# A nanobody against an Acidobacteriota PilZ domain-containing protein

Target, the PilZ domain-containing protein: MTKSRSQLDTSSKQGRQRRRFTRHRTDLPLTVTVLRQDGYVRLQGRCHEVAEAGLGGVISTALVSGEVVSLEFSIPDVSRPLVLRAVVRHRASFVHGFEFIGLSPEQRECILTFARPLPLVP

Starting binder, a nanobody: QVQLVETGGGSVQAGDSLTLSCAASERSFNVIVMGWYRQVPGKEREPVAALLISNGYTNYADSVEGRFTISRDNAKNTMYLRMSSLKPEDTAVYYCAAVESREDGGYYEYWGQGTQVTVSS

Backbone model:
Amino acid sequence: MTKSRSQLDTSSKQGRQRRRFTRHRTDLPLTVTVLRQDGYVRLQGRCHEVAEAGLGGVISTALVSGEVVSLEFSIPDVSRPLVLRAVVRHRASFVHGFEFIGLSPEQRECILTFARPLPLVP
Amino acid sequence: QVQLVETGGGSVQAGDSLTLSCAASERSFNVIVMGWYRQVPGKEREPVAALLISNGYTNYADSVEGRFTISRDNAKNTMYLRMSSLKPEDTAVYYCAAVESREDGGYYEYWGQGTQVTVSS
Repeated sequence: MTKSRSQLDTSSKQGRQRRRFTRHRTDLPLTVTVLRQDGYVRLQGRCHEVAEAGLGGVISTALVSGEVVSLEFSIPDVSRPLVLRAVVRHRASFVHGFEFIGLSPEQRECILTFARPLPLVP
Repeated sequence: QVQLVETGGGSVQAGDSLTLSCAASERSFNVIVMGWYRQVPGKEREPVAALLISNGYTNYADSVEGRFTISRDNAKNTMYLRMSSLKPEDTAVYYCAAVESREDGGYYEYWGQGTQVTVSS
């Protein structure tokens, strides 16, 4: 949901709304590992969209915005699964928006190369 | 706005089966997922089952895996939760939910009013 009443003009960040990362449709098994009181819990779900800085996933466990998780998924033509840290930024029922944190340049390039030919999300 | 109405709740004995229905008021929407939550009084709602609309992928909470089945009838614009081998622990108010995408990259979330399921030992 976009909310903008005032603009910060010194940094000229109008591009914030125009600099959102392009999102692509995808369909990959997703494993989410989250820390709980009794240790780590692995959750199975599905990635339905991906971007340079994050992904959208469906899981039947309610995560809380701000939680740090580990995401694991496999990209075609990459022999090892990607294992990434991410923050839960949005949740609507079963759908979670994750923002990647601490991507290496190699991981970022791997994601971009994978996503580039995929259908765009409007 | 999409309105969701659950039906099919009731009282049954442990081991019985029950099917819940969730009818949507409109077909038009960019729905990503539909599913079921449940809530025991005094506790937070917990997810039960989800169905990804684009490809039919289903996901279940561990506590119901193998006993519950989520499905959808596109012609009737209705989602179902078939619950078998019911246990007293399944006693709750069951809510159906839907998530719709927005053009600005966010989501809309819709909830039904809930239907009571009571399982006696």

The site combined strands and loops. Target residues A92, S93, F94 and V95 formed a largely nonpolar patch, met by both the binder's framework and its CDR loops. Binder N55, Y57 and N59, in CDR2, engaged a more polar region containing target D27, Q44, G45, R46 and S60.

Nothing was measured in a laboratory: every structure and every verdict came from computer prediction. Each round altered the template, meaning the best design so far. Numbering is sequential along each chain and follows no antibody scheme.

## 1. G35→P, R102→I, G105→V

The thing to know about these changes is that they weakened the predicted interaction. Binder P35 lay against target S93, V105 reached target R89 and H90, and I102 brushed target R19 and R23. The binder shifted, however, and its Y37 left target F94 while its N59 lost a hydrogen bond to target S60. Those losses may have outweighed the new contacts.

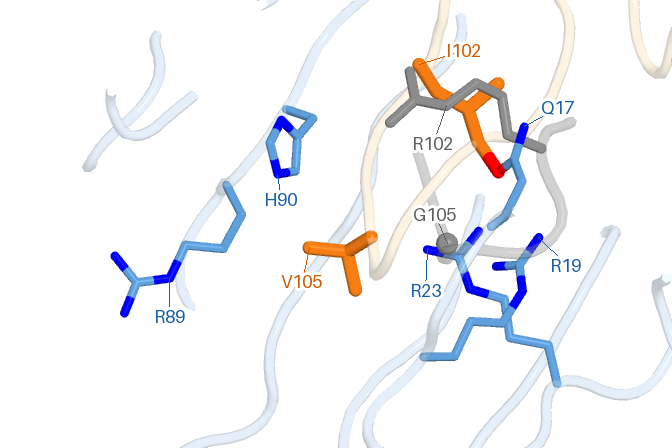
G105→V and R102→I near target R19, R23, R89 and H90, with the old binder overlaid on the new pose (old side chains gray, new orange, target residues blue). Each close-up shows one of several predicted models, with close polar atoms joined by dashes; the description keeps to bonds found in a majority of the models.

## 2. G35→L, Y57→S

G35→L and Y57→S on the binder brought predicted binding down against the template. Binder G35 had grazed target F94, and Y57 had rested on target G45 and R46. Leucine may have crowded the first site while serine left the second uncovered, but the variant could not be placed reliably enough to tell.

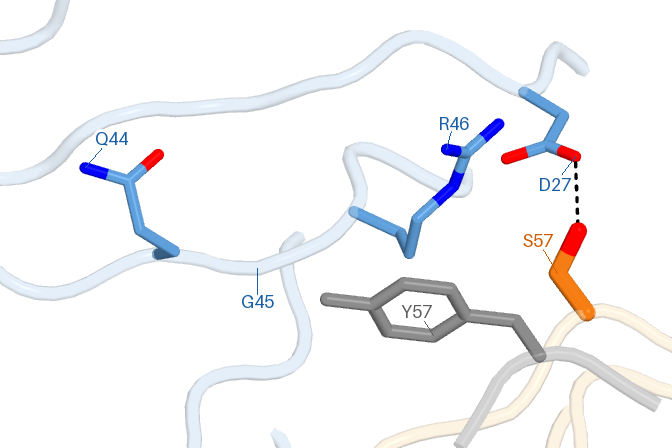
Y57→S with target D27, Q44, G45 and R46.

## 3. G35→R, A50→F, Y57→F

Checked in silico, this trio looked like a downgrade. Binder G35 and A50 had both faced target F94, so enlarging them together plausibly left too little room for its ring. Binder position 57 also lost its hydroxyl. No trustworthy arrangement of the complex emerged to test either explanation.

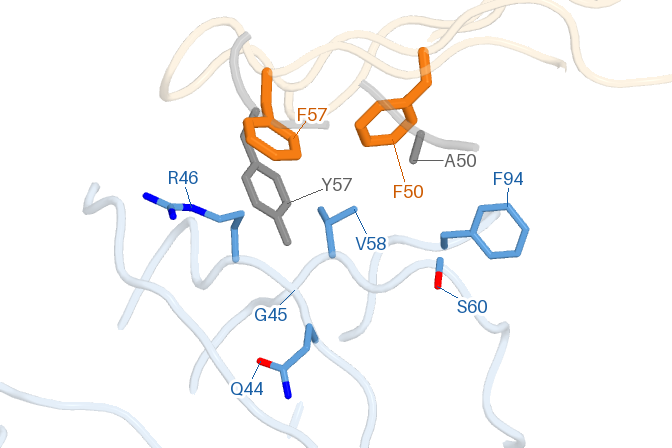
Y57→F and A50→F with target G45, R46, S60 and F94.

## 4. A97→S, G105→E

With A97→S and G105→E in place, predicted binding rose, and both entered the template. Binder A97 had only skimmed target S93, whereas serine added a hydroxyl and made a hydrogen bond to it. Binder E105 leaned on target R16. As the pose adjusted, binder E103 met target P122, and binder Y107 gained packing against target H48 and a hydrogen bond to E49. Neither change could be credited separately.

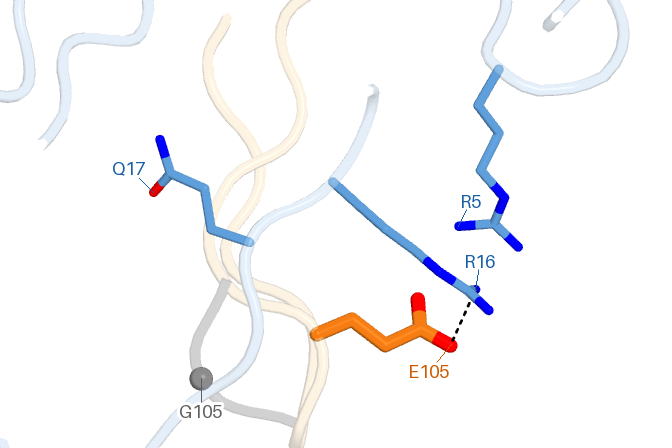
G105→E near target R5, R16 and Q17, with the old binder overlaid on the new pose.

## 5. E103→M, Y107→F

In terms of predicted binding, this pair made the binder inferior to the template. Binder M103 still touched target P122, and F107 kept target H48 and V95 while adding L8. Phenylalanine lacks tyrosine's hydroxyl, however, and the hydrogen bond to target E49 disappeared. That was a plausible cost, although the methionine may have contributed.

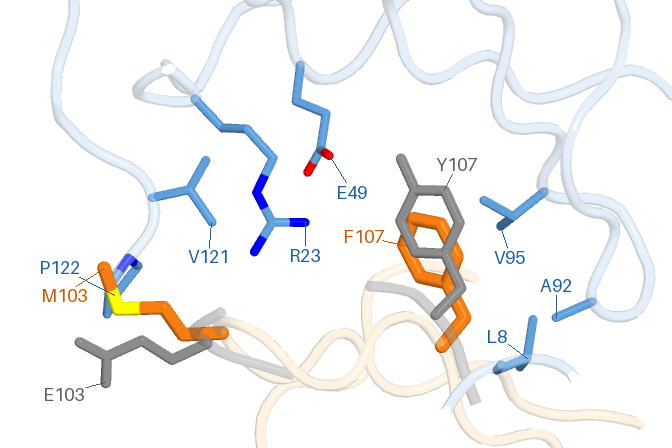
Y107→F and E103→M with target L8, E49, V95 and P122.

## 6. V99→E, R102→Q, Y108→E

The main point about these changes is that they weakened the modelled interaction. Binder E108 formed salt bridges with target R5 and R16, where tyrosine had held no lasting contact, and the backbone hydrogen bond from binder position 102 moved from target R23 to R19. Binder E99 kept valine's packing and hydrogen-bonded to target S93, but it set a charge against nonpolar A92 and V95. Stripping water from that carboxylate may have cost more than the new bonds returned.

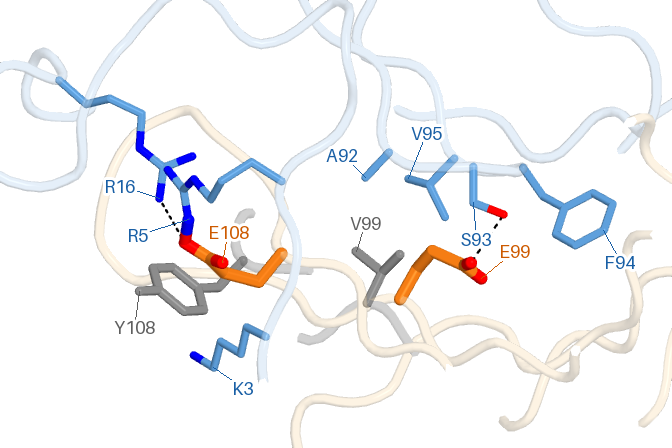
V99→E and Y108→E with target R5, R16, A92, S93 and V95.

## 7. G106→Y

G106→Y on the binder left predicted binding about flat, and the template kept its glycine. That glycine had no regular partner, while tyrosine lay against target R16 and R18 and made a backbone hydrogen bond to R19. The pose shifted and neighbouring binder residues also engaged target R19. The contacts did not explain why this brought no gain.

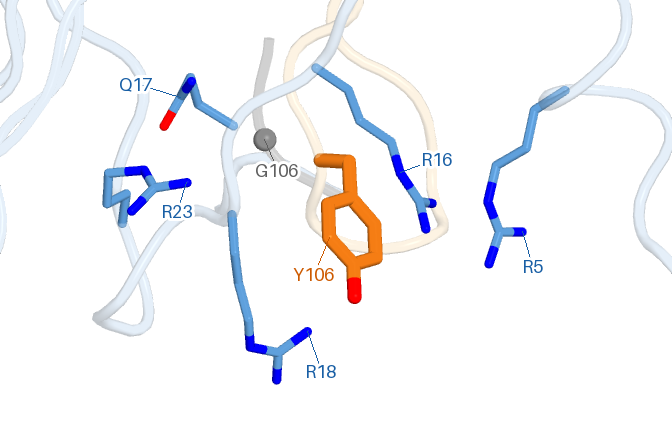
G106→Y with target R5, R16, Q17, R18 and R23.

## 8. G35→A, Y57→F, Y108→F

Checked in silico, these modest substitutions looked like a large downgrade. Binder F57 kept target R46 but lost G45, while A35 and F108 made only glancing contacts. The binder moved, separating its V33 from target F94 and its P47 from target T61, and breaking the hydrogen bond from its Y37 to target R91. The added methyl at 35 or the missing hydroxyl at 57 may have unseated it.

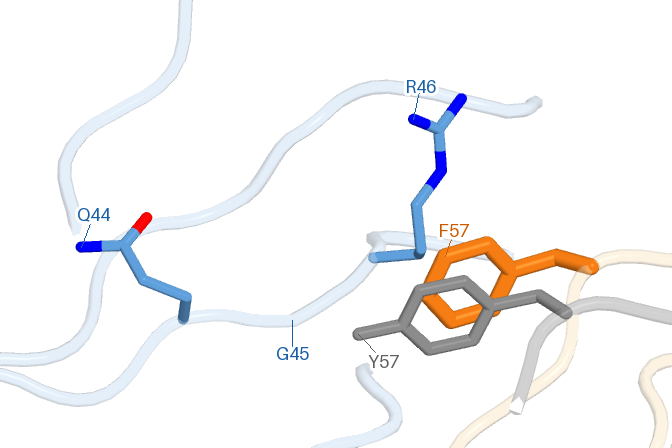
Y57→F with target Q44, G45 and R46.

## 9. Y57→Q, G106→N, E109→R

With these changes in place, predicted binding fell steeply. Binder position 57 lost the ring that had covered target G45 and R46. Binder E109 had touched target A92 and hydrogen-bonded to the S93 backbone, and an arginine side chain cannot stand in as an acceptor. Binder G106 had held no persistent contact. Without a dependable model of the complex, the cause remained uncertain.

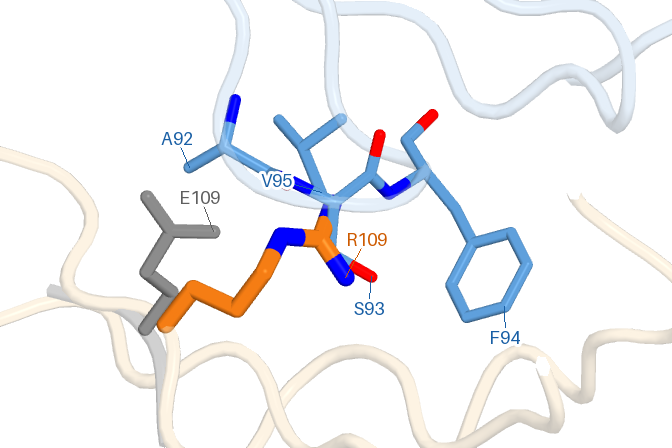
E109→R near target A92, S93, F94 and V95, with the variant overlaid on the earlier pose.

## 10. Y57→E, D104→N, Y110→N

As a partner for the target, this variant was predicted to be far inferior to the template, and its placement was unresolved. Binder D104 had lacked a stable partner in the template, and Y110 had merely grazed target T2. Suspicion therefore fell on the loss of binder Y57. A negative charge there, seemingly a match for target R46, did not rescue the design.

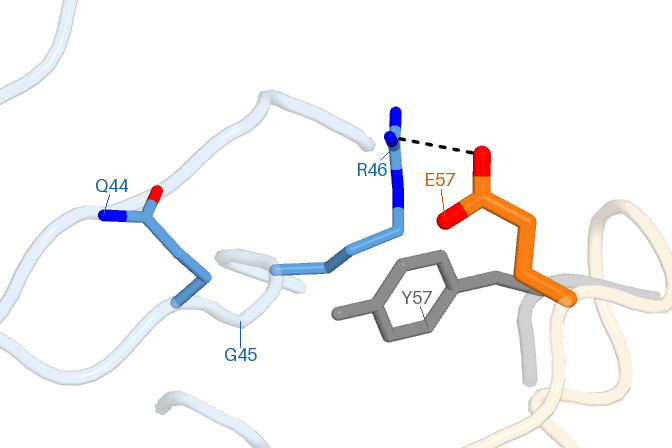
Y57→E with target Q44, G45 and R46.

## 11. G35→V, E109→Q

The thing to know about this pair is that it weakened the computed interaction. Binder V35 pressed against target F94 more fully than glycine had, but Q109 drew back from target A92 and lost the hydrogen bond to the S93 backbone. In the shifted pose, binder Y37 traded its bonds to target R91 and the S93 backbone for one to the S93 side chain. Either added bulk or lost charge could have disturbed this patch.

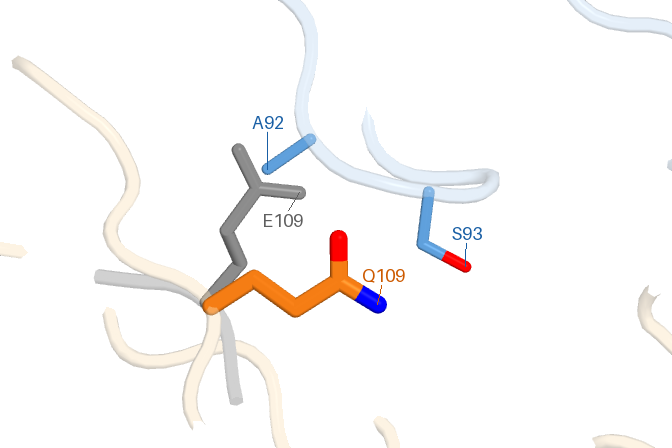
E109→Q with target A92 and S93.

## 12. S101→E

S101→E on the binder sent predicted binding up, and it joined the template. Serine had sat at the edge of contact with target R23, E49 and V121. The longer, negatively charged glutamate formed a salt bridge with target R25, which apparently outweighed repulsion from nearby target E49. Binder Y107 also exchanged packing on target H48 for a hydrogen bond. Because the change came alone, the gain could be assigned to it.

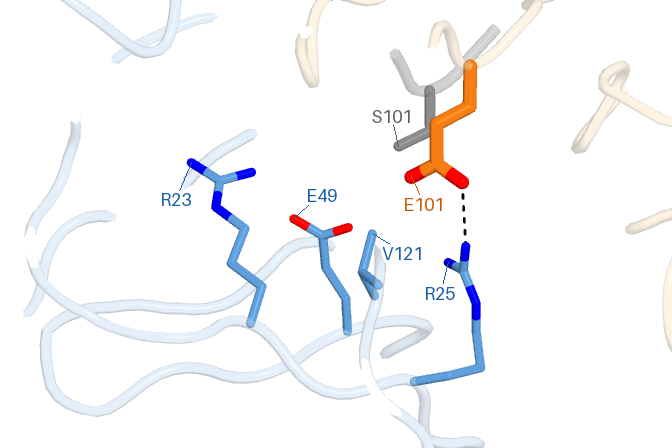
S101→E with target R23, R25, E49 and V121.

## 13. N55→H, N59→Y, Y108→N

Examined in silico, this set looked like a severe downgrade. Binder N59 had hydrogen-bonded to target S60 and the backbones of Q44 and S60, whereas tyrosine merely lay against target V58. Binder H55 touched target D27 without asparagine's hydrogen bond, N108 gave up a contact with target R5, and the pose moved. Packing by larger rings seemed a poor substitute for well-placed amides.

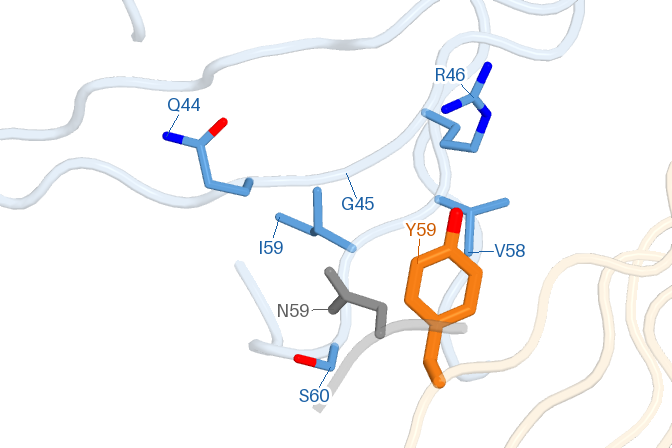
N59→Y with target Q44, V58, I59 and S60.

## 14. I32→F, E105→G, Y108→R

With these changes in place, predicted binding rose, and all were carried into the template. Binder I32 had touched target V95, and the larger phenylalanine spanned both V95 and H48. Binder position 105, glycine once more, swapped a faint contact with target L8 for a backbone hydrogen bond to R23. Binder R108 lost tyrosine's contact with target R5 and found no replacement. The ring and the flexible backbone were plausible contributors, though neither was tested alone.

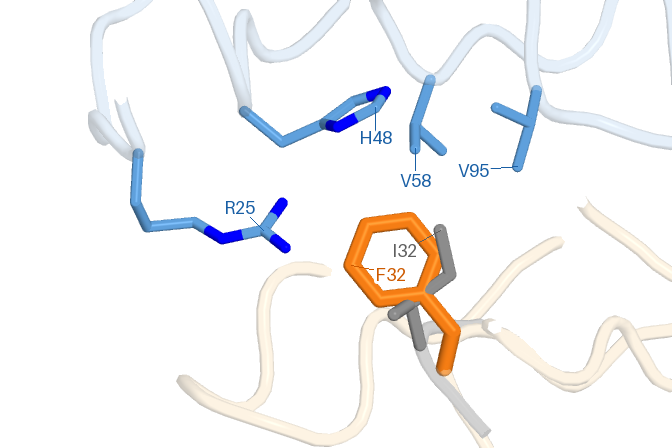
I32→F with target R25, H48, V58 and V95.

## 15. N55→Y, N59→Q, Y107→N

In terms of expected binding, these changes made the binder far inferior to the template. Binder Q59 preserved most of asparagine's contacts, apart from the bond between its own backbone and target S60. Binder Y55 touched target D27 but lost the hydrogen bond, and the short N107 lost target E49 and scarcely reached V95. Positions 55 and 107 thus seemed the likelier sources of harm.

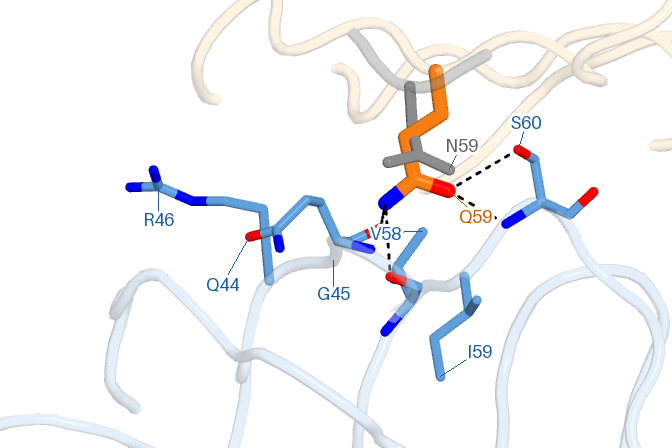
N59→Q with target Q44, I59 and S60.

## 16. S28→N, E103→S

The point about this pair is that it left the predicted interaction essentially alone, and it was not adopted. Binder position 28 had no consistent partner with either side chain, and position 103 only brushed target P122 before and after. Both presumably lay too far out for these changes to matter.

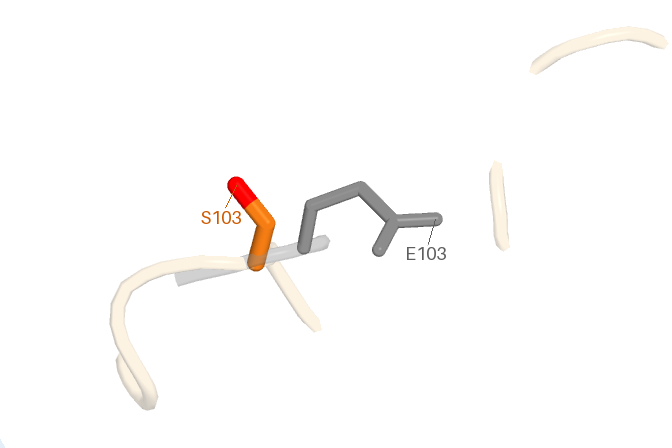
E103→S, with no target residue near enough to be drawn.

## The resulting design

The best design was the template from round 14: QVQLVETGGGSVQAGDSLTLSCAASERSFNVFVMGWYRQVPGKEREPVAALLISNGYTNYADSVEGRFTISRDNAKNTMYLRMSSLKPEDTAVYYCSAVEEREDGGYREYWGQGTQVTVSS

It carried I32→F, A97→S, S101→E and Y108→R, with position 105 back at its original glycine, and was predicted to bind far better than the starting nanobody. Its interface was modelled with confidence.

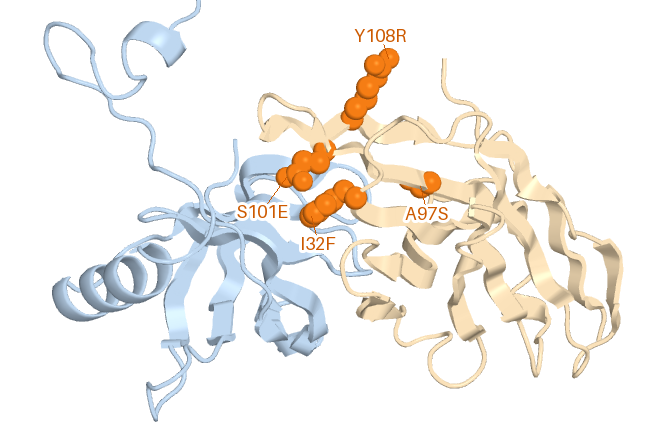
The final complex, with the target pale blue, the binder pale orange and side chains that differ from the start as orange spheres.

## What the target wanted from a binder

The predictions favored nonpolar cover for target A92, F94 and V95, supplied by binder F32, V33, Y37, P47, A50, V99 and Y107. Around that core they favored well-placed polar groups: binder Y37 and S97 for target S93, the Y107 hydroxyl for target E49, and a glutamate at 101 for target R25, the only gain traced to a single change. In CDR2 they favored asparagine at 55 for target D27, tyrosine at 57 for target G45 and R46, and asparagine at 59 for target Q44 and S60. Glycine at binder 105 suited a backbone bond to target R23.

The predictions disfavored every design that enlarged binder G35 or replaced Y57, along with those that put a charge at 99 or replaced N55, N59, Y107 or E109, although each of these changes came with others. Extra contacts with target R5, R16, R18 and R19 brought no dependable benefit. The favored course was to preserve the nonpolar core and the CDR2 hydrogen bonds, then add complementary contacts beside them.